Scientist: A tyrosine sits on a strand at the site we are targeting in a Planctomycetota carboxypeptidase regulatory-like domain-containing protein.

The target sequence is: MNVKAAWMWRPAASLLFAITLSGCGGGDDGPPRAEVTGTVTLDGKLVEGAGLQFISEGPTGITAYGRSDANGQYVMHFGASRTGAGIGKNRVRITSDDFVTVGDEKFESTEVFPPKYNVKSEEFVEVKEGDNVFDFKCESGGFKPKKPKSTGGT

The starting 80-residue minibinder is: VTYEELERAYDELFDALNGTDDDEEVMRKFRRFMRAFREFMREHPSSEEQRKARRLYENMIGMFSFNWKLRQLRRKARRQ

Modelled complex:
Amino acid sequence: MNVKAAWMWRPAASLLFAITLSGCGGGDDGPPRAEVTGTVTLDGKLVEGAGLQFISEGPTGITAYGRSDANGQYVMHFGASRTGAGIGKNRVRITSDDFVTVGDEKFESTEVFPPKYNVKSEEFVEVKEGDNVFDFKCESGGFKPKKPKSTGGT
Amino acid sequence: VTYEELERAYDELFDALNGTDDDEEVMRKFRRFMRAFREFMREHPSSEEQRKARRLYENMIGMFSFNWKLRQLRRKARRQ
């Protein structure tokens, strides 16, 4: 009569932690977005050449970009062929670039927007499903760009 | 250069502006986008195609200029 405990397996080497996720989801359609348009004024005057940045707040946030045209109108873009900005709360930054026109005056290489509209921005908008229109009525508040005084020297 | 190639160059630079601190990578992609844009404009005389490409260019110049200012400000702050 053979009484043998022939069973003595301790496969305790199964403690493999699976590193399954190397990151977030891969390049799908991108986060939910909605169309955003509007105008930019400074002291009641249309601004051509204002750069707008909509920074989506949240874990999958995106940054959309727009630029105001000769009528002070902008359209937000998310990449080359996609329009819109991320649905939800967005921080807004507005700057001028190498040329900006305010009313009848043109400003070269001069920031015309006070810091509270760009580097110190605490302005937010809520982007909702459907078409959004945000008009930015900025005020210089004593912040004045230096303008070259030209006597017409061409 | 096709419009799709121009869009790809735009998107690569767009992503780099928002995703990396490597200024040399950003500048390489900016120069690549600028080359693609100039070549596209030269090869595509249609006013519709040029308007489309010009919109991409204007949007990128605004975004790049602002982002580049912020990068310079961050570098200056670290040296102090």

Colleague: That is target Tyr65, which meets binder helix 3, while helix 1 lies against the target loop from Phe78 to Ala80. All structures and outcomes here are computed, not measured.

Scientist: Where does the binder with p.Tyr10Arg and p.Glu58Val land relative to the start?

Colleague: Below it, as predicted, so the start remains the incumbent, our best so far. The variant cannot be placed confidently. Losing Tyr10's packing on target Gly79 and Ala80 may contribute.

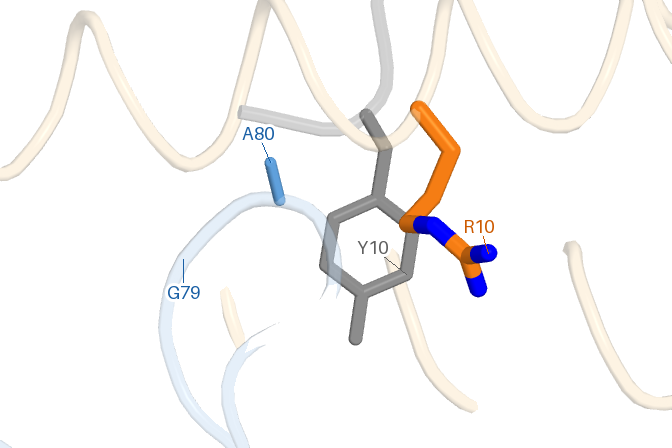
Binder edit p.Tyr10Arg, old side chain gray and new orange, with target Gly79 and Ala80 in blue. These views use one predicted model apiece and draw its polar contacts as dashes; only those that persist from model to model count as bonds in the text.

Scientist: Would dropping p.Gly19Tyr with p.Phe66Leu mean missing a better binder?

Colleague: Yes, keep both; predicted binding improves. Leu66 retains target Gln53 and Thr95 but leaves Tyr65, and binder Tyr19 grazes target Ile62 and Phe78. The binder shifts, bringing its Phe14 and Asn67 to target Tyr65, which may explain the gain.

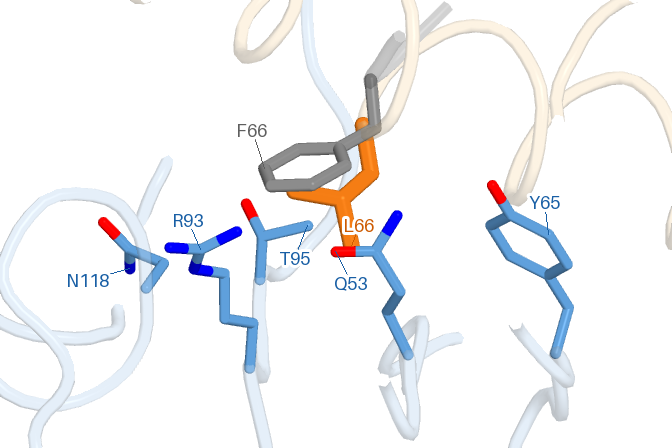
Edit p.Phe66Leu with target Gln53, Tyr65 and Thr95.

Scientist: Should p.Glu7Phe, p.Tyr57Asp and p.Leu70Asn together keep, gain or lose binding?

Colleague: They are expected to lose a great deal, and no reliable pose emerges. In the incumbent, Tyr57 hydrogen-bonds to target Glu105, which aspartate might repel, and Leu70 rests on target Arg93 and Val119.

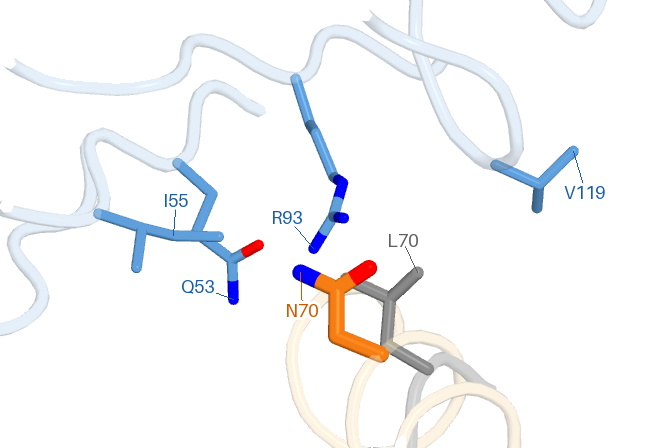
Edit p.Leu70Asn, overlaid on the earlier design's pose, with target Arg93 and Val119.

Scientist: Where does the step with p.Glu7Asp, p.Arg31Val and p.Tyr57Asn land?

Colleague: On par in the predictions, so the incumbent stays. Asn57 gives up target Glu105 and Phe107. As the pose shifts, binder Asp7 hydrogen-bonds to target Ser81 and binder Asp11 pairs with target Arg82, perhaps compensating.

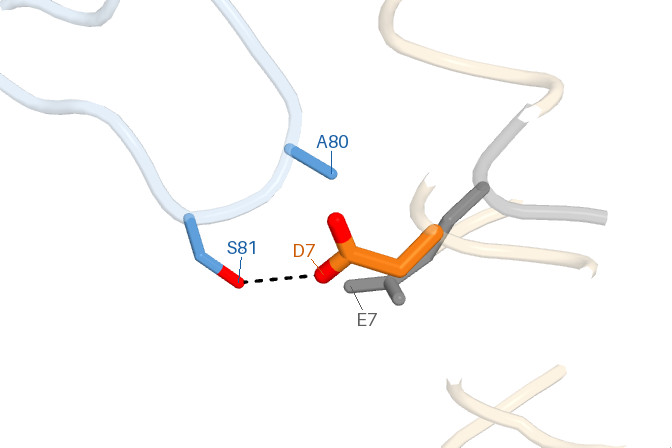
Edit p.Glu7Asp with target Ala80 and Ser81.

Scientist: Would I miss a better binder by dropping p.Gly62Glu with p.Lys69Tyr?

Colleague: No, drop them; predicted binding falls sharply, leaving the placement uncertain. Lys69's salt bridge to target Asp98 is removed, and Glu62 puts an acid near target Asp97. Both plausibly suit this acidic loop poorly.

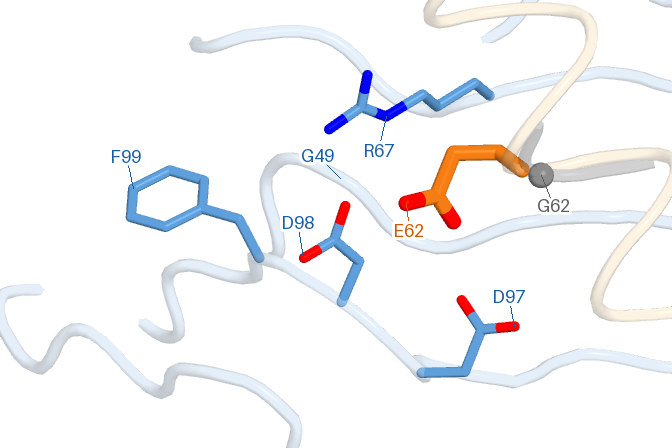
Edit p.Gly62Glu with target Arg67, Asp97 and Asp98.

Scientist: Is binding expected to hold, rise or fall with p.Phe30Val and p.Met63Trp?

Colleague: It is expected to fall. Trp63 still lies on target Tyr65, but the smaller Val30 only brushes target Val102. The binder moves, and its Leu70 and Leu73 leave target Val119.

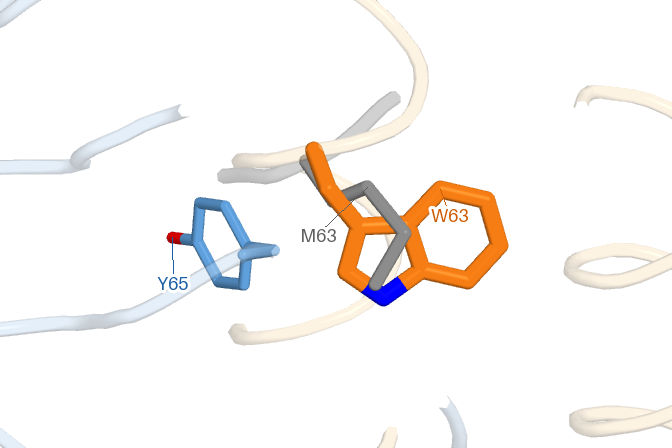
Edit p.Met63Trp with target Tyr65.

Scientist: Where do p.Asp11Leu and p.Lys69Glu land against the incumbent?

Colleague: Far below it in the predictions, with no dependable pose. Leucine cannot make Asp11's side-chain hydrogen bond to the target Ala80 backbone, and Glu69 probably repels target Asp98.

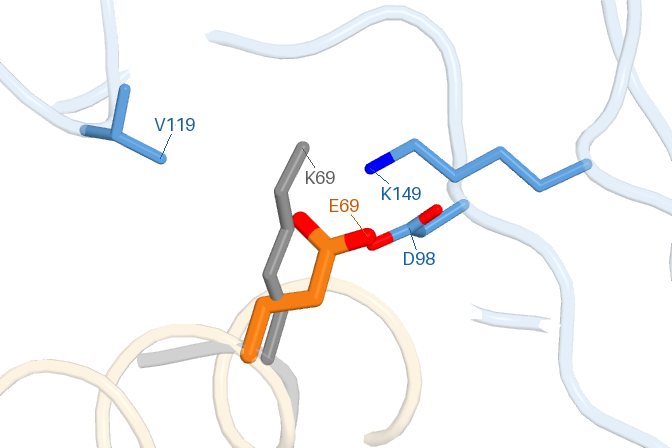
Edit p.Lys69Glu, overlaid on the earlier design's pose, with target Asp98 and Val119.

Scientist: Would discarding p.Tyr10Phe, p.Leu17Ile, p.Glu58Leu and p.Leu66Ile cost us a better binder?

Colleague: Yes, keep all four; modelled binding improves. Phe10 holds the same loop contacts, Ile17 settles on target Tyr65 and Leu58 on target Arg67, while Ile66 adds target Tyr65 and Arg93. This nonpolar packing seems to outweigh contacts lost elsewhere, though no single edit can be credited.

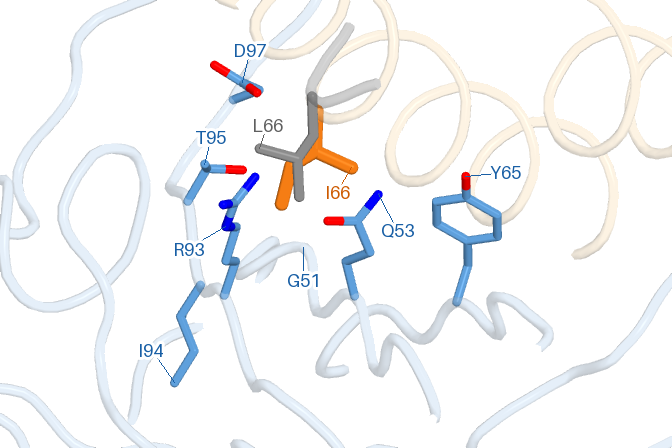
Edit p.Leu66Ile with target Gln53, Tyr65, Arg93 and Thr95.

Scientist: Should p.Gly62Ser, p.Lys69Arg and p.Leu70Phe keep, gain or lose binding?

Colleague: They are expected to gain, and all join the incumbent. Ser62 hydrogen-bonds to target Arg67, and Arg69 preserves the salt bridge that lysine by now makes with target Glu111. The broader Phe70 reaches beyond target Arg93 to Asn118 and Val119.

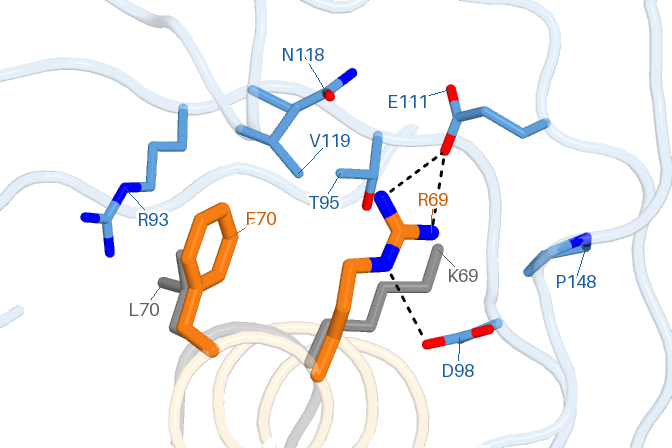
Edits p.Lys69Arg and p.Leu70Phe with target Arg93, Glu111, Asn118 and Val119.

Scientist: Where does p.Phe10Leu with p.Ile61Lys land?

Colleague: Far below the incumbent in predicted binding. Leu10 keeps target Ala80 but loses Gly79, while Lys61 sets a charged side chain against nonpolar target Phe107. Binder Asn18 also parts from target Tyr65, and binder Arg69 from target Glu111.

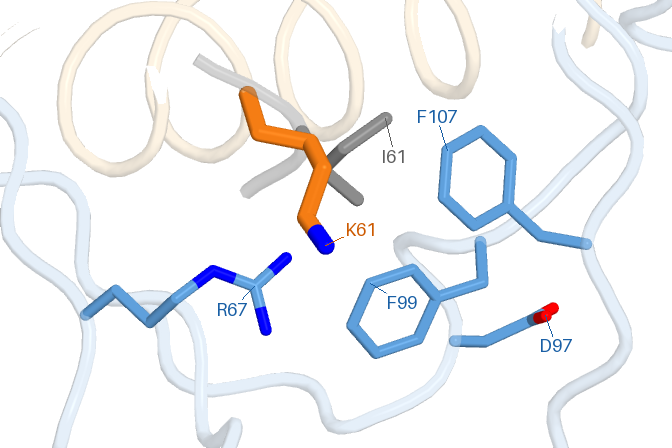
Edit p.Ile61Lys with target Phe99 and Phe107.

Scientist: If I drop p.Asp11Glu with p.Phe30Val, do I miss a better binder?

Colleague: No; computed binding declines steeply. Glu11 retains the bond to the target Ala80 backbone, while Val30 loses target Val102. These modest changes do not explain so large a fall.

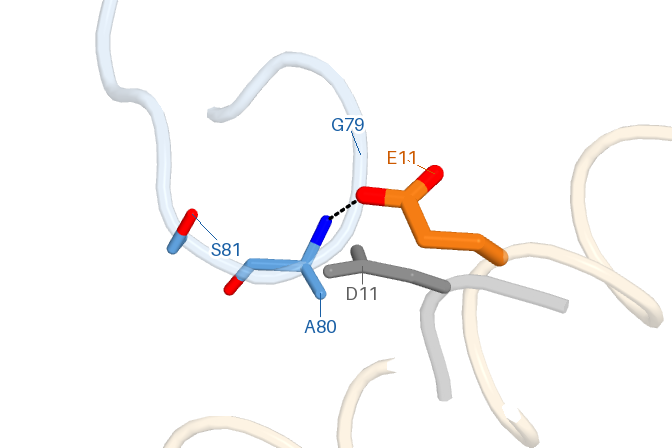
Edit p.Asp11Glu with target Gly79, Ala80 and Ser81.

Scientist: Will p.Glu7Lys with p.Arg69Ser keep, gain or lose binding?

Colleague: A heavy loss is predicted. Lys7 gains a hydrogen bond to target Ser81, but the short, neutral Ser69 forfeits the salt bridge to target Glu111, the likelier cause.

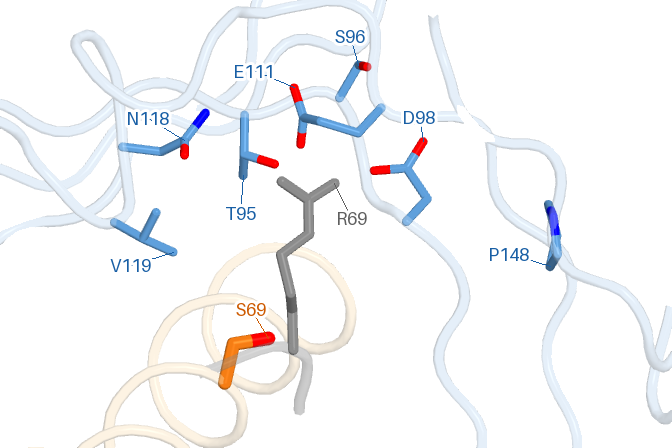
Edit p.Arg69Ser with target Asp98 and Glu111.

Scientist: Where does the step with p.Phe14Tyr, p.Arg31Lys, p.Met63Leu and p.Arg69Ile land?

Colleague: Far below the incumbent in the predictions, with its pose unresolved. Ile69 cannot pair with target Glu111, and Tyr14 adds a hydroxyl to a ring that sat against target Tyr65, Phe78 and Gly79. The four effects cannot be separated.

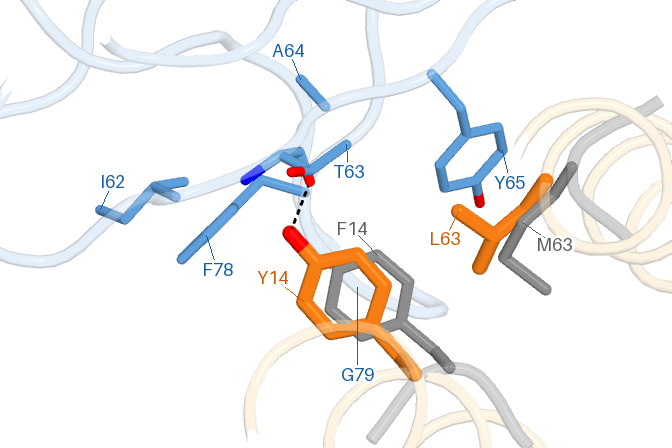
Edits p.Phe14Tyr and p.Met63Leu with target Tyr65, Phe78 and Gly79.

Scientist: Would omitting p.Glu7Asp, p.Asp11Glu, p.Phe14Ala and p.Phe64Leu mean missing a better binder?

Colleague: No, drop them; predicted binding is much weaker, and no clear placement appears. Alanine removes Phe14's ring, probably leaving a gap beside target Tyr65 and Phe78. Binder Phe64 had no consistent target contact to lose.

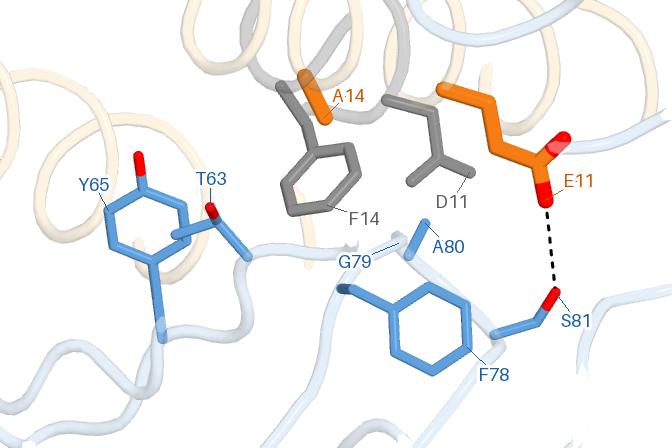
Edits p.Asp11Glu and p.Phe14Ala with target Tyr65, Phe78 and Ala80.

Scientist: Should binding hold, rise or fall with p.Asn59Leu and p.Arg79Gln?

Colleague: It is expected to rise, and both carry forward. Where Asn59 only skimmed the surface, Leu59 nestles against target Tyr65, Gly66 and His77. Binder position 79 has no stable contact either way, so leucine is the plausible contributor, though it is not tried alone.

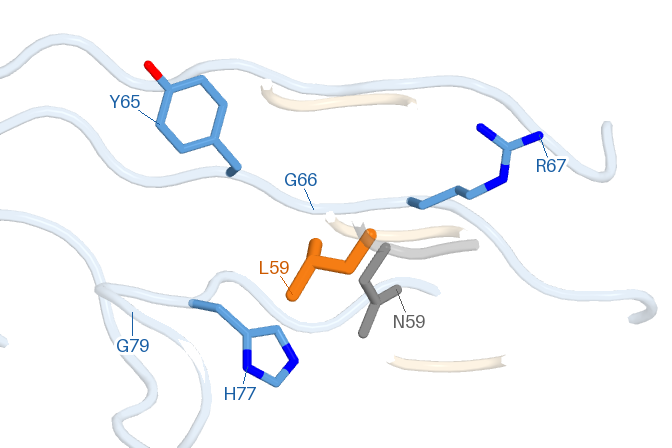
Edit p.Asn59Leu with target Tyr65, Gly66 and His77.

Scientist: Where do p.Phe10Tyr, p.Ser62Gln and p.Ser65Ala land?

Colleague: Far below the incumbent in predicted binding. Tyr10 keeps the loop contacts. Gln62 trades the hydrogen bond with target Arg67 for bonds to target Gly49, Gly51 and Asp98, and binder Ala65 loses the bond to the target Phe99 backbone. The new bonds apparently cannot replace those of the serines.

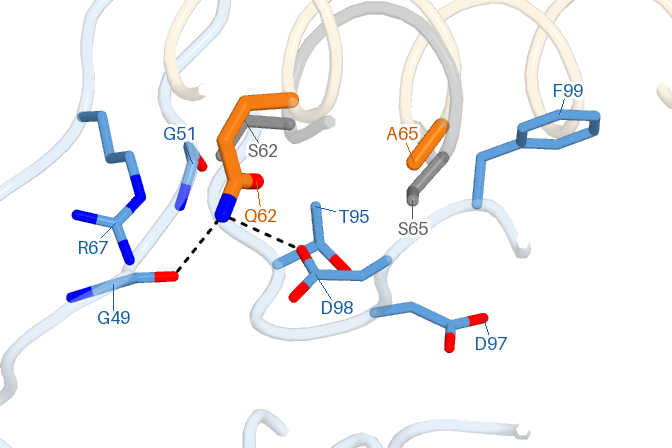
Edits p.Ser62Gln and p.Ser65Ala with target Gly49, Gly51, Arg67, Asp98 and Phe99.

Scientist: Which design is best overall?

Colleague: The incumbent, predicted to bind far better than the start. It carries p.Tyr10Phe, p.Leu17Ile, p.Gly19Tyr, p.Glu58Leu, p.Asn59Leu, p.Gly62Ser, p.Phe66Ile, p.Lys69Arg, p.Leu70Phe and p.Arg79Gln.

Its sequence is: VTYEELERAFDELFDAINYTDDDEEVMRKFRRFMRAFREFMREHPSSEEQRKARRLYLLMISMFSINWRFRQLRRKARQQ

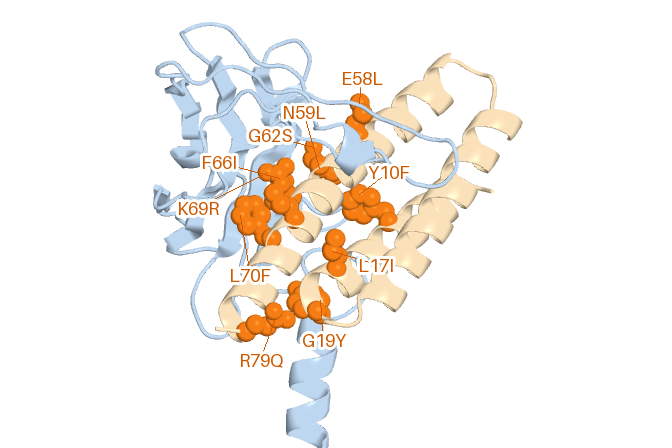
The whole final complex, target pale blue and binder pale orange, with side chains that differ from the start as orange spheres.

Scientist: What does this target want from a binder?

Colleague: The edits come in groups, so each preference is an inference. The predictions favor nonpolar cover around target Tyr65 from binder Phe14, Leu59 and Met63, edged by hydrogen bonds from binder Asn18 and Asn67. They favor an aromatic ring at binder position 10 and aspartate at 11 against the target's Ala80 loop. Further packing comes from Phe30 on target Val102, Leu58 on target Arg67, Ile66 on the strands and Phe70 by target Val119.

Among polar binder residues, they favor small serines at 62 and 65, and a positive charge at 69, where arginine pairs with target Asp97 and Glu111 in the final design. They disfavor variants that remove that charge, put a long polar side chain at 62, or strip the rings from binder positions 10, 14 or 30.